# Designing a minibinder against ADP-ribose pyrophosphatase

The surface covered by the binder consists of several strands and an adjoining stretch of loop and short helical turns on ADP-ribose pyrophosphatase from Eubacteriales. It offers both hydrophobic side chains and exposed backbone. The binder has 65 residues and three helices. All structures and binding effects here are computed predictions, not laboratory measurements.

Target sequence: MGKNNCSDNEMYEQTLSEEMIFEGKVFTCVTRNVKLTDGSESIREVVIHTGGACILPVDSDLNCYLVRQYRSGAGEIMLEVPAGKIEPGEEPVKCAIRELKEETGFVADKVESLGVNVATPAYCSERIHMFMATGLEYAGAEPEVHEFLGLQKIPLTTLVEMCDKGEIKDSKTVISIYKASRRLL

Starting binder: SDTEEDKEIKRRIREAFEEAMEKNGWKKMSEEKLEGNVQYFFNFIKEGKMTLEEFLEHMYEVFLQ

Backbone model:
């Protein structure tokens, strides 16, 4: 045991080897043989994911525009902020602006960061950059039918109440709503 | 060329967007953007991807209530 000046370096696991188990279009799954801080060895299962951006669109009356979409992982229709994967070489804010237009048809005068969400740090590398958009204009981004039909306008105050009651389950959406409420309400 | 039915469909799409712009807290589209949106959703309807009634009901739910 070093002196009582412990450092975060003592908490890191040493990766001894790594094996790719599956490489798909959405994620890669690996196992890692690791040496724990007590010197014992273990296996970690890790999902490697490139991450994405999301964006909460808020109009001047404090109504928000969210999307409903089926999520295969959860097996249900989720109410979510517009979001998508960051493309190679794309800045997170540019991804958010692109996905806003693609999924809702809106462009915005102002886009500001709401931070980064790491939803499942125990085994998934995904990072989601969150944004809020204000000064909305409908530019018409040629959405697919189900994107257009899934769009919902909901007051920010109602969304806060829905989060309070557990009616919104998507983590990036809950965080975005609460952070927006602290800035705008 | 546009039939009378086609003209009516486009007119109703346009009116929905004009009302949405008036009733909501977002910036007005230019005439060019508005016409582009009208044509886009008109094509959706003519291609059978949605009905005019579905379009108008959704515009009401999202933008006009």
């Amino acid at each position: 045991m070093g002196k009582n000046n412990c450092s975060d370096n003592e908490m890191y696991e040493q990766t001894l080897s790594e094996e790719m188990i599956f490489e798909g279009k959405v994620f890669t799954c690996v196992t890692r043989n690791v040496k724990l801080t007590d010197g014992s060895e273990s296996i970690r299962e890790v999902v490697i994911h490139t991450g994405g951006a999301c964006i909460l669109p808020v109009d001047s009356d404090l109504n928000c525009y969210l999307v409903r979409q089926y999520r295969s992982g959860a097996g249900e229709i989720m109410l979510e902020v517009p979001a998508g994967k960051i493309e190679p070489g794309e800045e997170p804010v540019k991804c958010a602006i692109r996905e806003l237009k693609e999924e809702t048809g809106f462009v915005a005068d102002k886009v500001e960061s709401l931070g980064v969400n790491v939803a499942t740090p125990a085994y998934c590398s995904e990072r989601i950059h969150m944004f809020m958009a204000t000064g909305l204009e409908y530019a018409g981004a040629e959405p697919e039918v189900h994107e257009f039909l899934g769009l919902q306008k909901i007051p920010l105050t109602t969304l806060v109440e829905m989060c309070d009651k557990g009616e919104i389950k998507d983590s990036k959406t809950v965080i975005s709503i609460y952070k927006a409420s602290r800035r705008l309400l | 060329s546009d039939t009378e039915e086609d003209k009516e469909i486009k007119r109703r799409i346009r009116e929905a967007f004009e009302e949405a712009m008036e009733k909501n807290g977002w910036k007005k589209m230019s005439e060019e953007k508005l016409e582009g949106n009208v044509q886009y959703f008109f094509n959706f309807i003519k291609e059978g991807k949605m009905t005019l009634e579905e379009f108008l009901e959704h515009m009401y739910e999202v933008f006009l209530q």

Each step makes changes to the template, meaning the best binder so far. Residues numbered above 100 always belong to the target.

## The edges of the interface

Q: Binder K23, in helix 1, only grazes target D61, while V62, in helix 3, rests on L151. Does K23L + V62M leave binding unchanged?

A: Yes, predicted binding is about the same, so the template stays. L23 remains peripheral. The longer M62 also reaches Q152 and K153, but the extra reach brings no evident benefit.

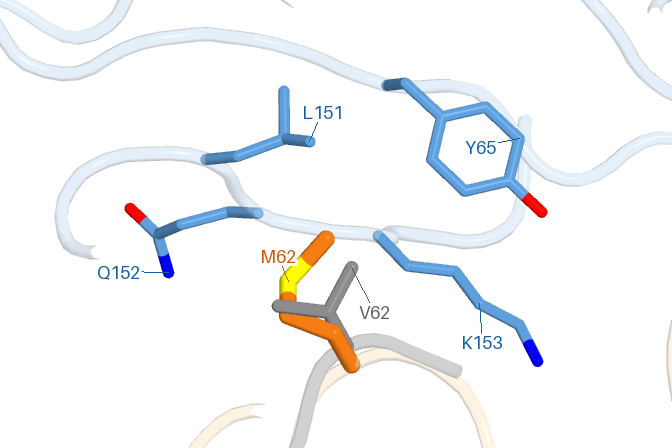
V62M beside target Y65, L151, Q152 and K153, with the old side chain gray, the new one orange and target residues blue. Here and below, any dashes link polar atoms that lie close in one sampled model; the text goes by what most predictions agree on, which may be fewer bonds.

Q: The backbone of binder loop residue G25 hydrogen-bonds to target S60, and F41, in helix 2, lies against F148. With G25A + F41Y, how would the binder fare?

A: Likely on par with the template, which is retained. A25 touches target S60 and D61 but loses a backbone-to-backbone bond. Y41 adds a hydrogen bond to Y138 and contact with P143. Gains and losses may offset each other.

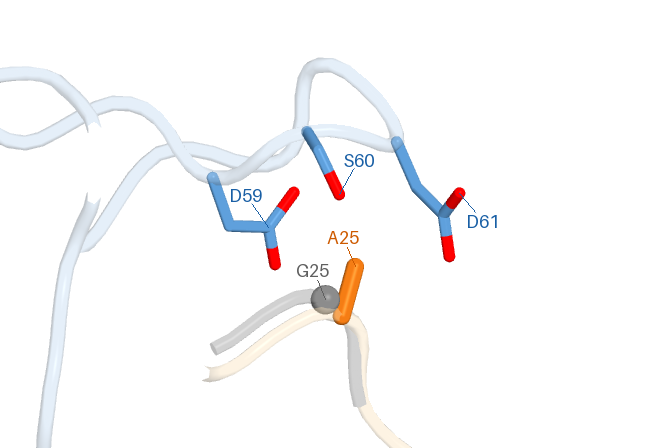
G25A beside target D59, S60 and D61.

Q: Binder K23 skims target D61. Loop residue K27 forms a salt bridge with D109, touches E137 and bonds to the L136 backbone. Would you keep K23E + K27Q or drop it?

A: Either way; predicted binding hardly shifts, and the template stands. E23 still skims the target. Q27 keeps the backbone bond and hydrogen-bonds to D109, suggesting that a positive charge is dispensable here.

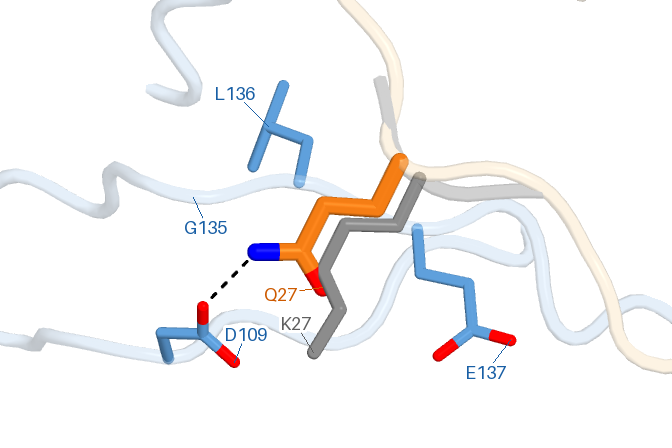
K27Q beside target D109, L136 and E137.

## Helices facing the target's loop and turns

Q: Binder F17, in helix 1, lies against Y138. H58, in helix 3, touches F148 and L149 and bonds to the F148 backbone. Evaluate F17R + H58K: better binder, worse binder, or equivalent?

A: A better binder in the prediction, and the new template. R17 still touches Y138. K58 keeps both packing partners and bonds to the backbone of L149 and L151, although K27 loses its salt bridge. Lysine's long chain and terminal amine plausibly suit hydrophobic groups bordered by carbonyls, but neither change is tested alone.

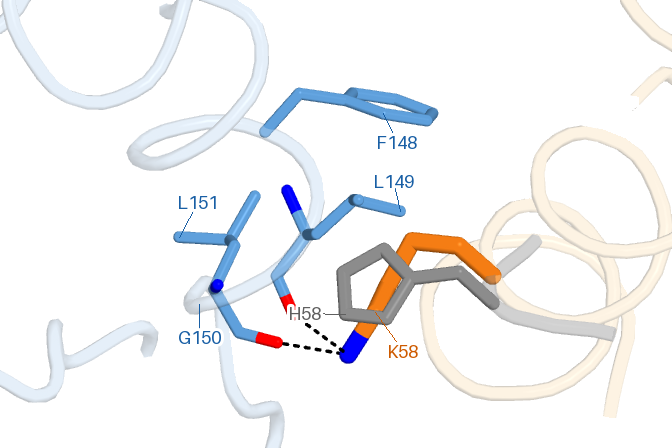
H58K beside target F148, L149, G150 and L151.

Q: In binder helix 2, K33 now has no lasting target contact, and F44 rests on E144 and V145. What consequence does K33E + F44Y have for binding?

A: Predicted binding becomes stronger, and this variant becomes the template. E33 makes no lasting contact either. Y44 preserves the packing and hydrogen-bonds to the backbone of P143 and V145. Its hydroxyl is a plausible cause, though the charge reversal may contribute.

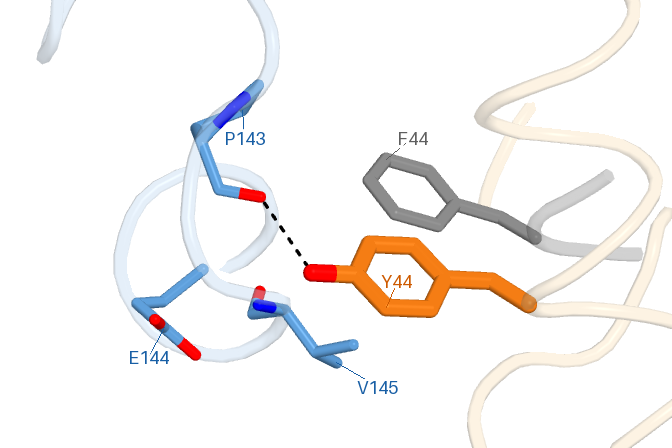
F44Y beside target P143, E144 and V145.

## The binder loop facing the target's strands

Q: Binder loop residue W26 lies across F106, E137 and Y138, while Y44 touches E144 and V145 and bonds to nearby backbone. Would W26F + Y44F lose grip on the target?

A: Yes, its predicted grip loosens sharply. F26 no longer reaches E137, and F44 retains only V145. The smaller ring and the missing hydroxyl may both cost something.

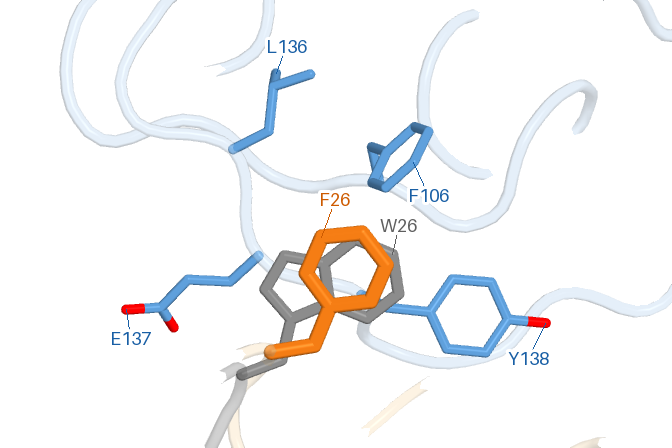
W26F beside target F106, L136, E137 and Y138.

Q: Binder W26 again starts on F106, E137 and Y138, and Y44 on the P143 to V145 stretch. Does W26I + Y44F leave binding unchanged?

A: No, predicted binding goes down. I26 touches only Y138, which binder A20 now also reaches, and F44 again lacks hydrogen bonds. Reduced coverage may contribute, but the contacts do not explain why the loss is milder than with F26.

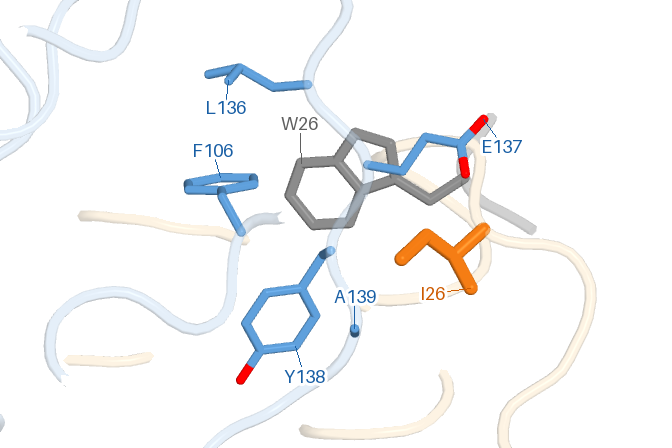
W26I beside target F106, L136, E137, Y138 and A139.

Q: Binder W26 covers the F106 and Y138 patch, and N37, in helix 2, bonds to the A141 backbone. With W26H + N37I, how would the binder fare?

A: Likely far worse than the template. No reliable bound arrangement emerges, so any reason rests on chemistry alone: histidine is smaller and more polar than tryptophan, and isoleucine's side chain cannot hydrogen-bond.

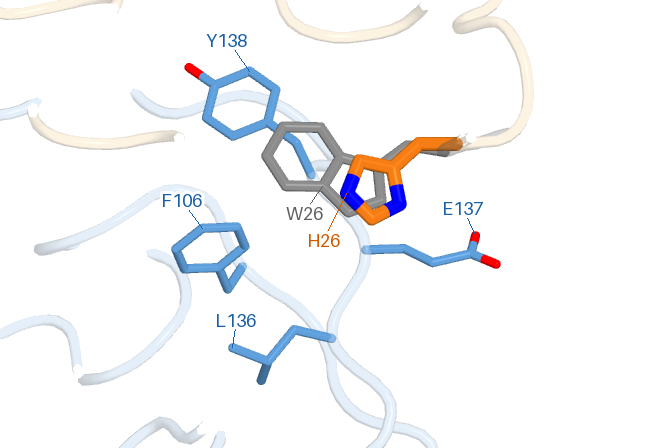
W26H laid onto the template's pose, beside target F106, L136, E137 and Y138.

Q: Binder W26 sits against F106, E137 and Y138, while K58 bonds to the backbone of L149 and L151. Would you keep W26R + K58Q or drop it?

A: Drop it; predicted binding suffers badly, and the binder's placement is uncertain. Arginine brings charge to an aromatic patch, while glutamine shortens and neutralizes position 58. Either could be responsible.

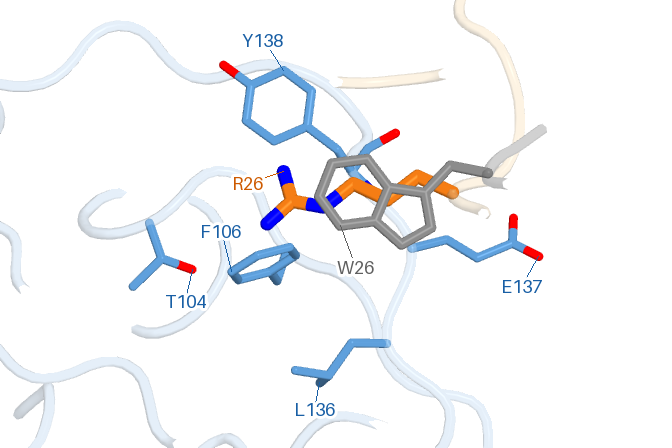
W26R laid onto the template's pose, beside target T104, F106, L136, E137 and Y138.

## Around target Y138 and F148

Q: Binder F41 touches P143 and F148, and loop residue M50 touches F148 and L149. Evaluate F41Y + M50Y: better, worse, or equivalent?

A: A much worse binder in the prediction, with no dependable docked structure. F41Y was tolerated earlier in a different background, so suspicion falls on M50Y, whose rigid ring may not fit where flexible methionine does.

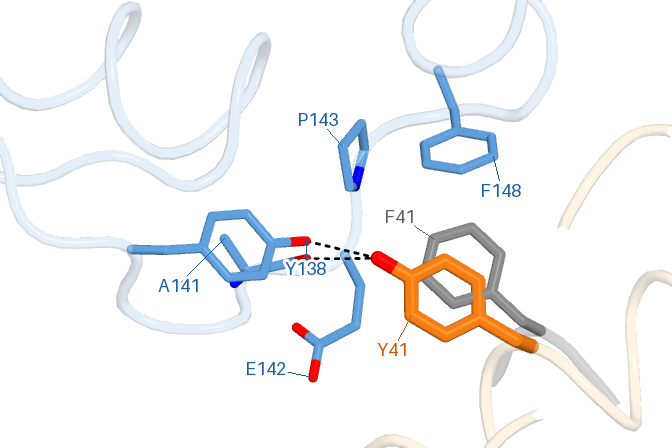
F41Y beside target Y138, A141, E142, P143 and F148.

Q: Binder R17 now both touches and hydrogen-bonds to Y138, and F55, in helix 3, rests on F148. What consequence does R17N + F55M have for binding?

A: Predicted binding becomes far weaker. N17 scarcely reaches Y138, and binder N37 loses its bond to A141. M55 still touches F148. Asparagine may be too short, or methionine may support the helices less well than a ring.

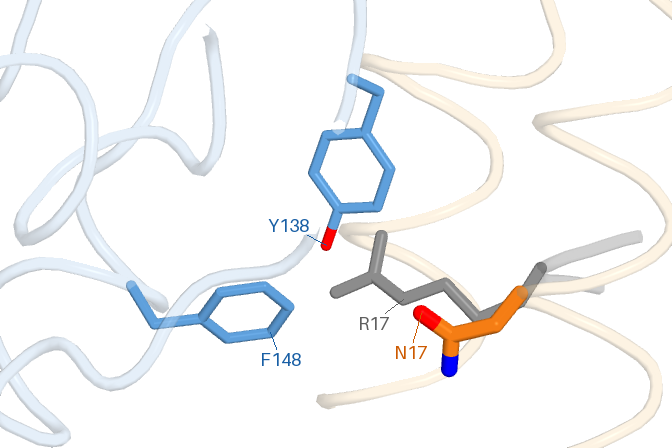
R17N beside target Y138 and F148.

Q: Binder W26 spans F106, E137 and Y138, and K58 reaches F148, L149 and L151. Would W26Y + K58T lose grip on the target?

A: Yes, its modelled grip loosens greatly. Y26 keeps only Y138, and T58 keeps only F148, with no backbone bonds. Both replacements seem too small to span the original partners.

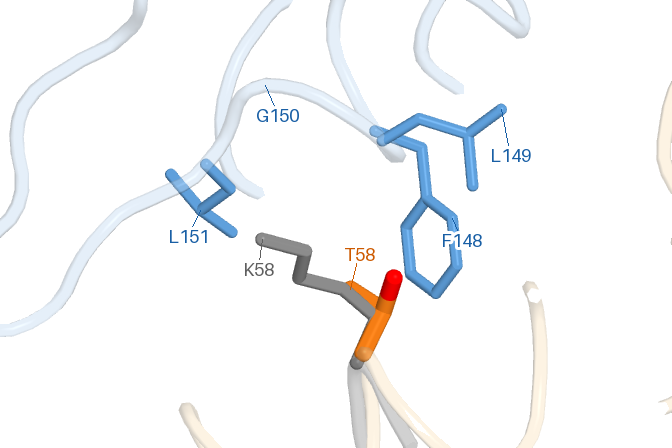
K58T beside target F148, L149, G150 and L151.

Q: Binder R17 hydrogen-bonds to Y138, and K58 to the L149 and L151 backbone. Does R17L + K58Y leave binding unchanged?

A: No, predicted binding falls steeply, and no convincing complex forms. Leucine cannot supply arginine's hydrogen bond, and tyrosine may be too rigid to reach the carbonyls as lysine does. Their separate effects are unknown.

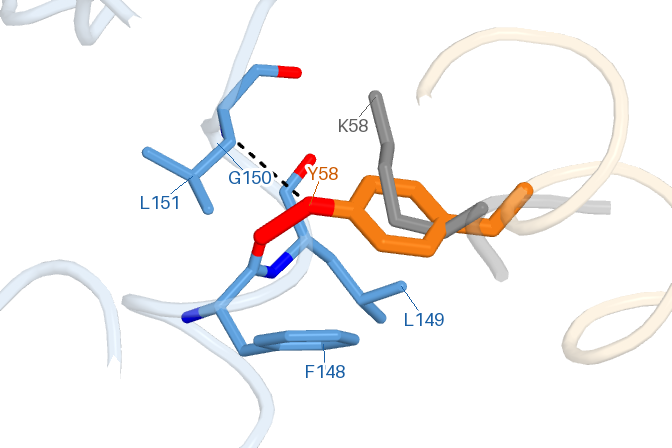
K58Y beside target F148, L149, G150 and L151.

Q: Binder F41 meets P143 and F148, while F63, in helix 3, meets Y138 and L151. With F41L + F63L, how would the binder fare?

A: Likely far worse than the template, with its position on the target unresolved. Leucine is hydrophobic but smaller, so removing both rings may leave gaps at the interface or within the binder.

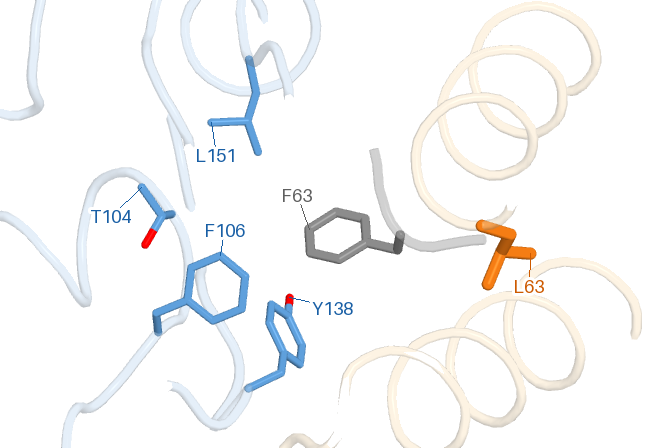
F63L laid onto the template's pose, beside target T104, F106, Y138 and L151.

Q: Binder R17 leans on and bonds to Y138. Y40, in helix 2, lies along E142 and P143 and bonds to their backbone. Would you keep R17K + Y40N or drop it?

A: Drop it; predicted binding suffers heavily. K17 keeps the hydrogen bond but not the packing. N40 touches only E142 and loses both backbone bonds, suggesting that polarity cannot replace tyrosine's reach, though either change may matter.

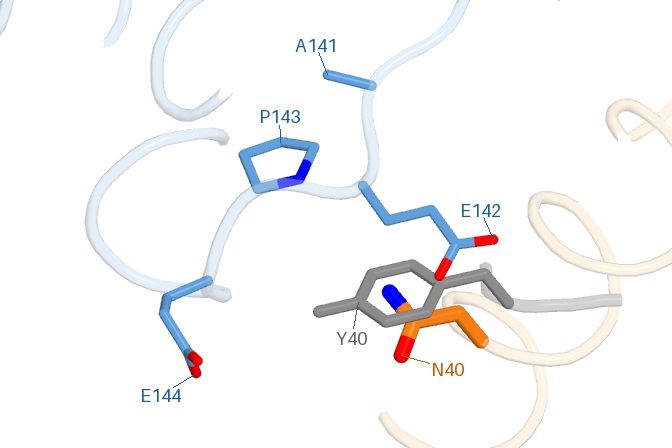
Y40N beside target A141, E142, P143 and E144.

Q: Binder F55 rests on F148, and K58 touches F148 and L149 while bonding to nearby backbone. Evaluate F55W + K58Y: better, worse, or equivalent?

A: A far worse binder by prediction, without a trustworthy bound structure. Two bulkier side chains may crowd F148. Both variants carrying K58Y fare poorly, which casts suspicion on it without isolating it.

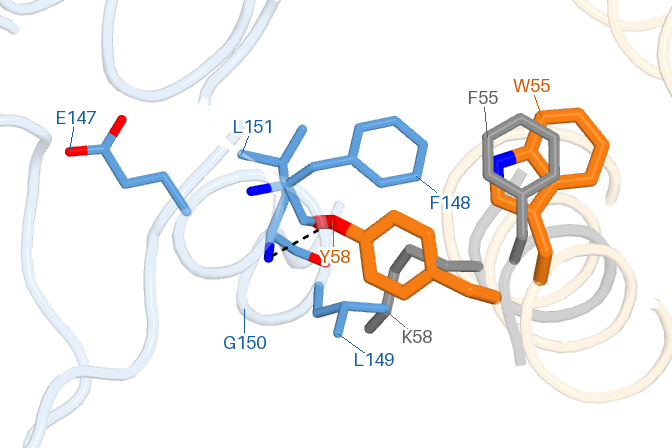
F55W + K58Y beside target E147, F148, L149, G150 and L151.

Q: Binder R17 touches and hydrogen-bonds to Y138, and N37 bonds to the A141 backbone. What consequence does R17F + N37Q have for binding?

A: Predicted binding becomes much stronger, and this variant is the new template. F17 restores the original ring against Y138. The longer Q37 keeps the A141 bond, touches G140 and hydrogen-bonds to Y138. Binder K27 and K28 gain backbone bonds to E137, while Y44 loses its bond to V145. The pair may divide the work on Y138, one packing and the other bonding, but neither earns sole credit.

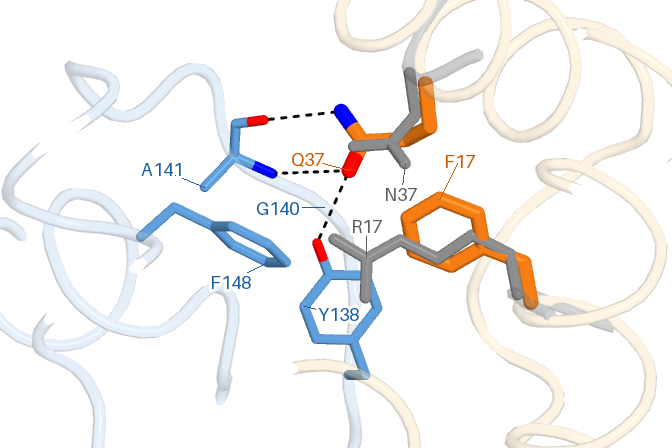
R17F + N37Q beside target Y138, G140, A141 and F148.

## What the target wants

The last template is the best design overall, predicted to bind far better than the start through a confidently modelled interface. It carries K33E + N37Q + F44Y + H58K, with position 17 back to phenylalanine.

Final binder: SDTEEDKEIKRRIREAFEEAMEKNGWKKMSEEELEGQVQYFFNYIKEGKMTLEEFLEKMYEVFLQ

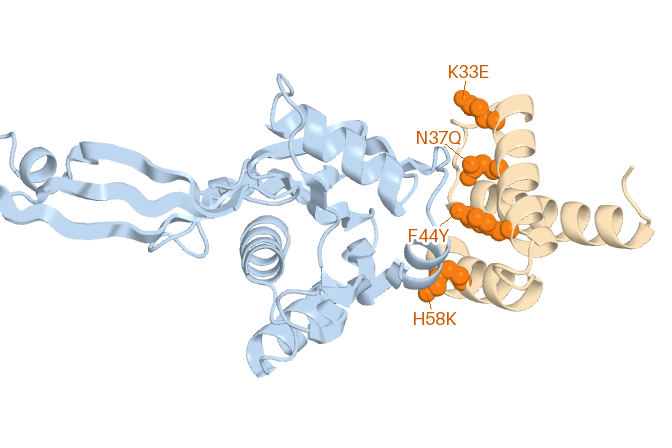
The whole final complex, with the target pale blue, the binder pale orange and side chains that differ from the start as orange spheres.

The predictions favor broad hydrophobic coverage of two target patches. Binder F17, W26 and F63 gather around Y138, with the latter two also reaching F106. Binder F41, M50, F55 and M59 surround F148.

They also favor side chains long enough to hydrogen-bond to exposed target backbone: glutamine at binder position 37 for A141, tyrosines at 40 and 44 for the E142 and P143 stretch, and lysine at 58 for L149 and L151. Binder positions 23, 25, 27 and 62 appear more tolerant.

Because all changes come in pairs, the cautions are inferences. The predictions argue against replacing W26 or K58, shortening Y40, removing the Y44 hydroxyl, trading both F41 and F63 for leucine, or adding bulk at binder positions 50 and 55.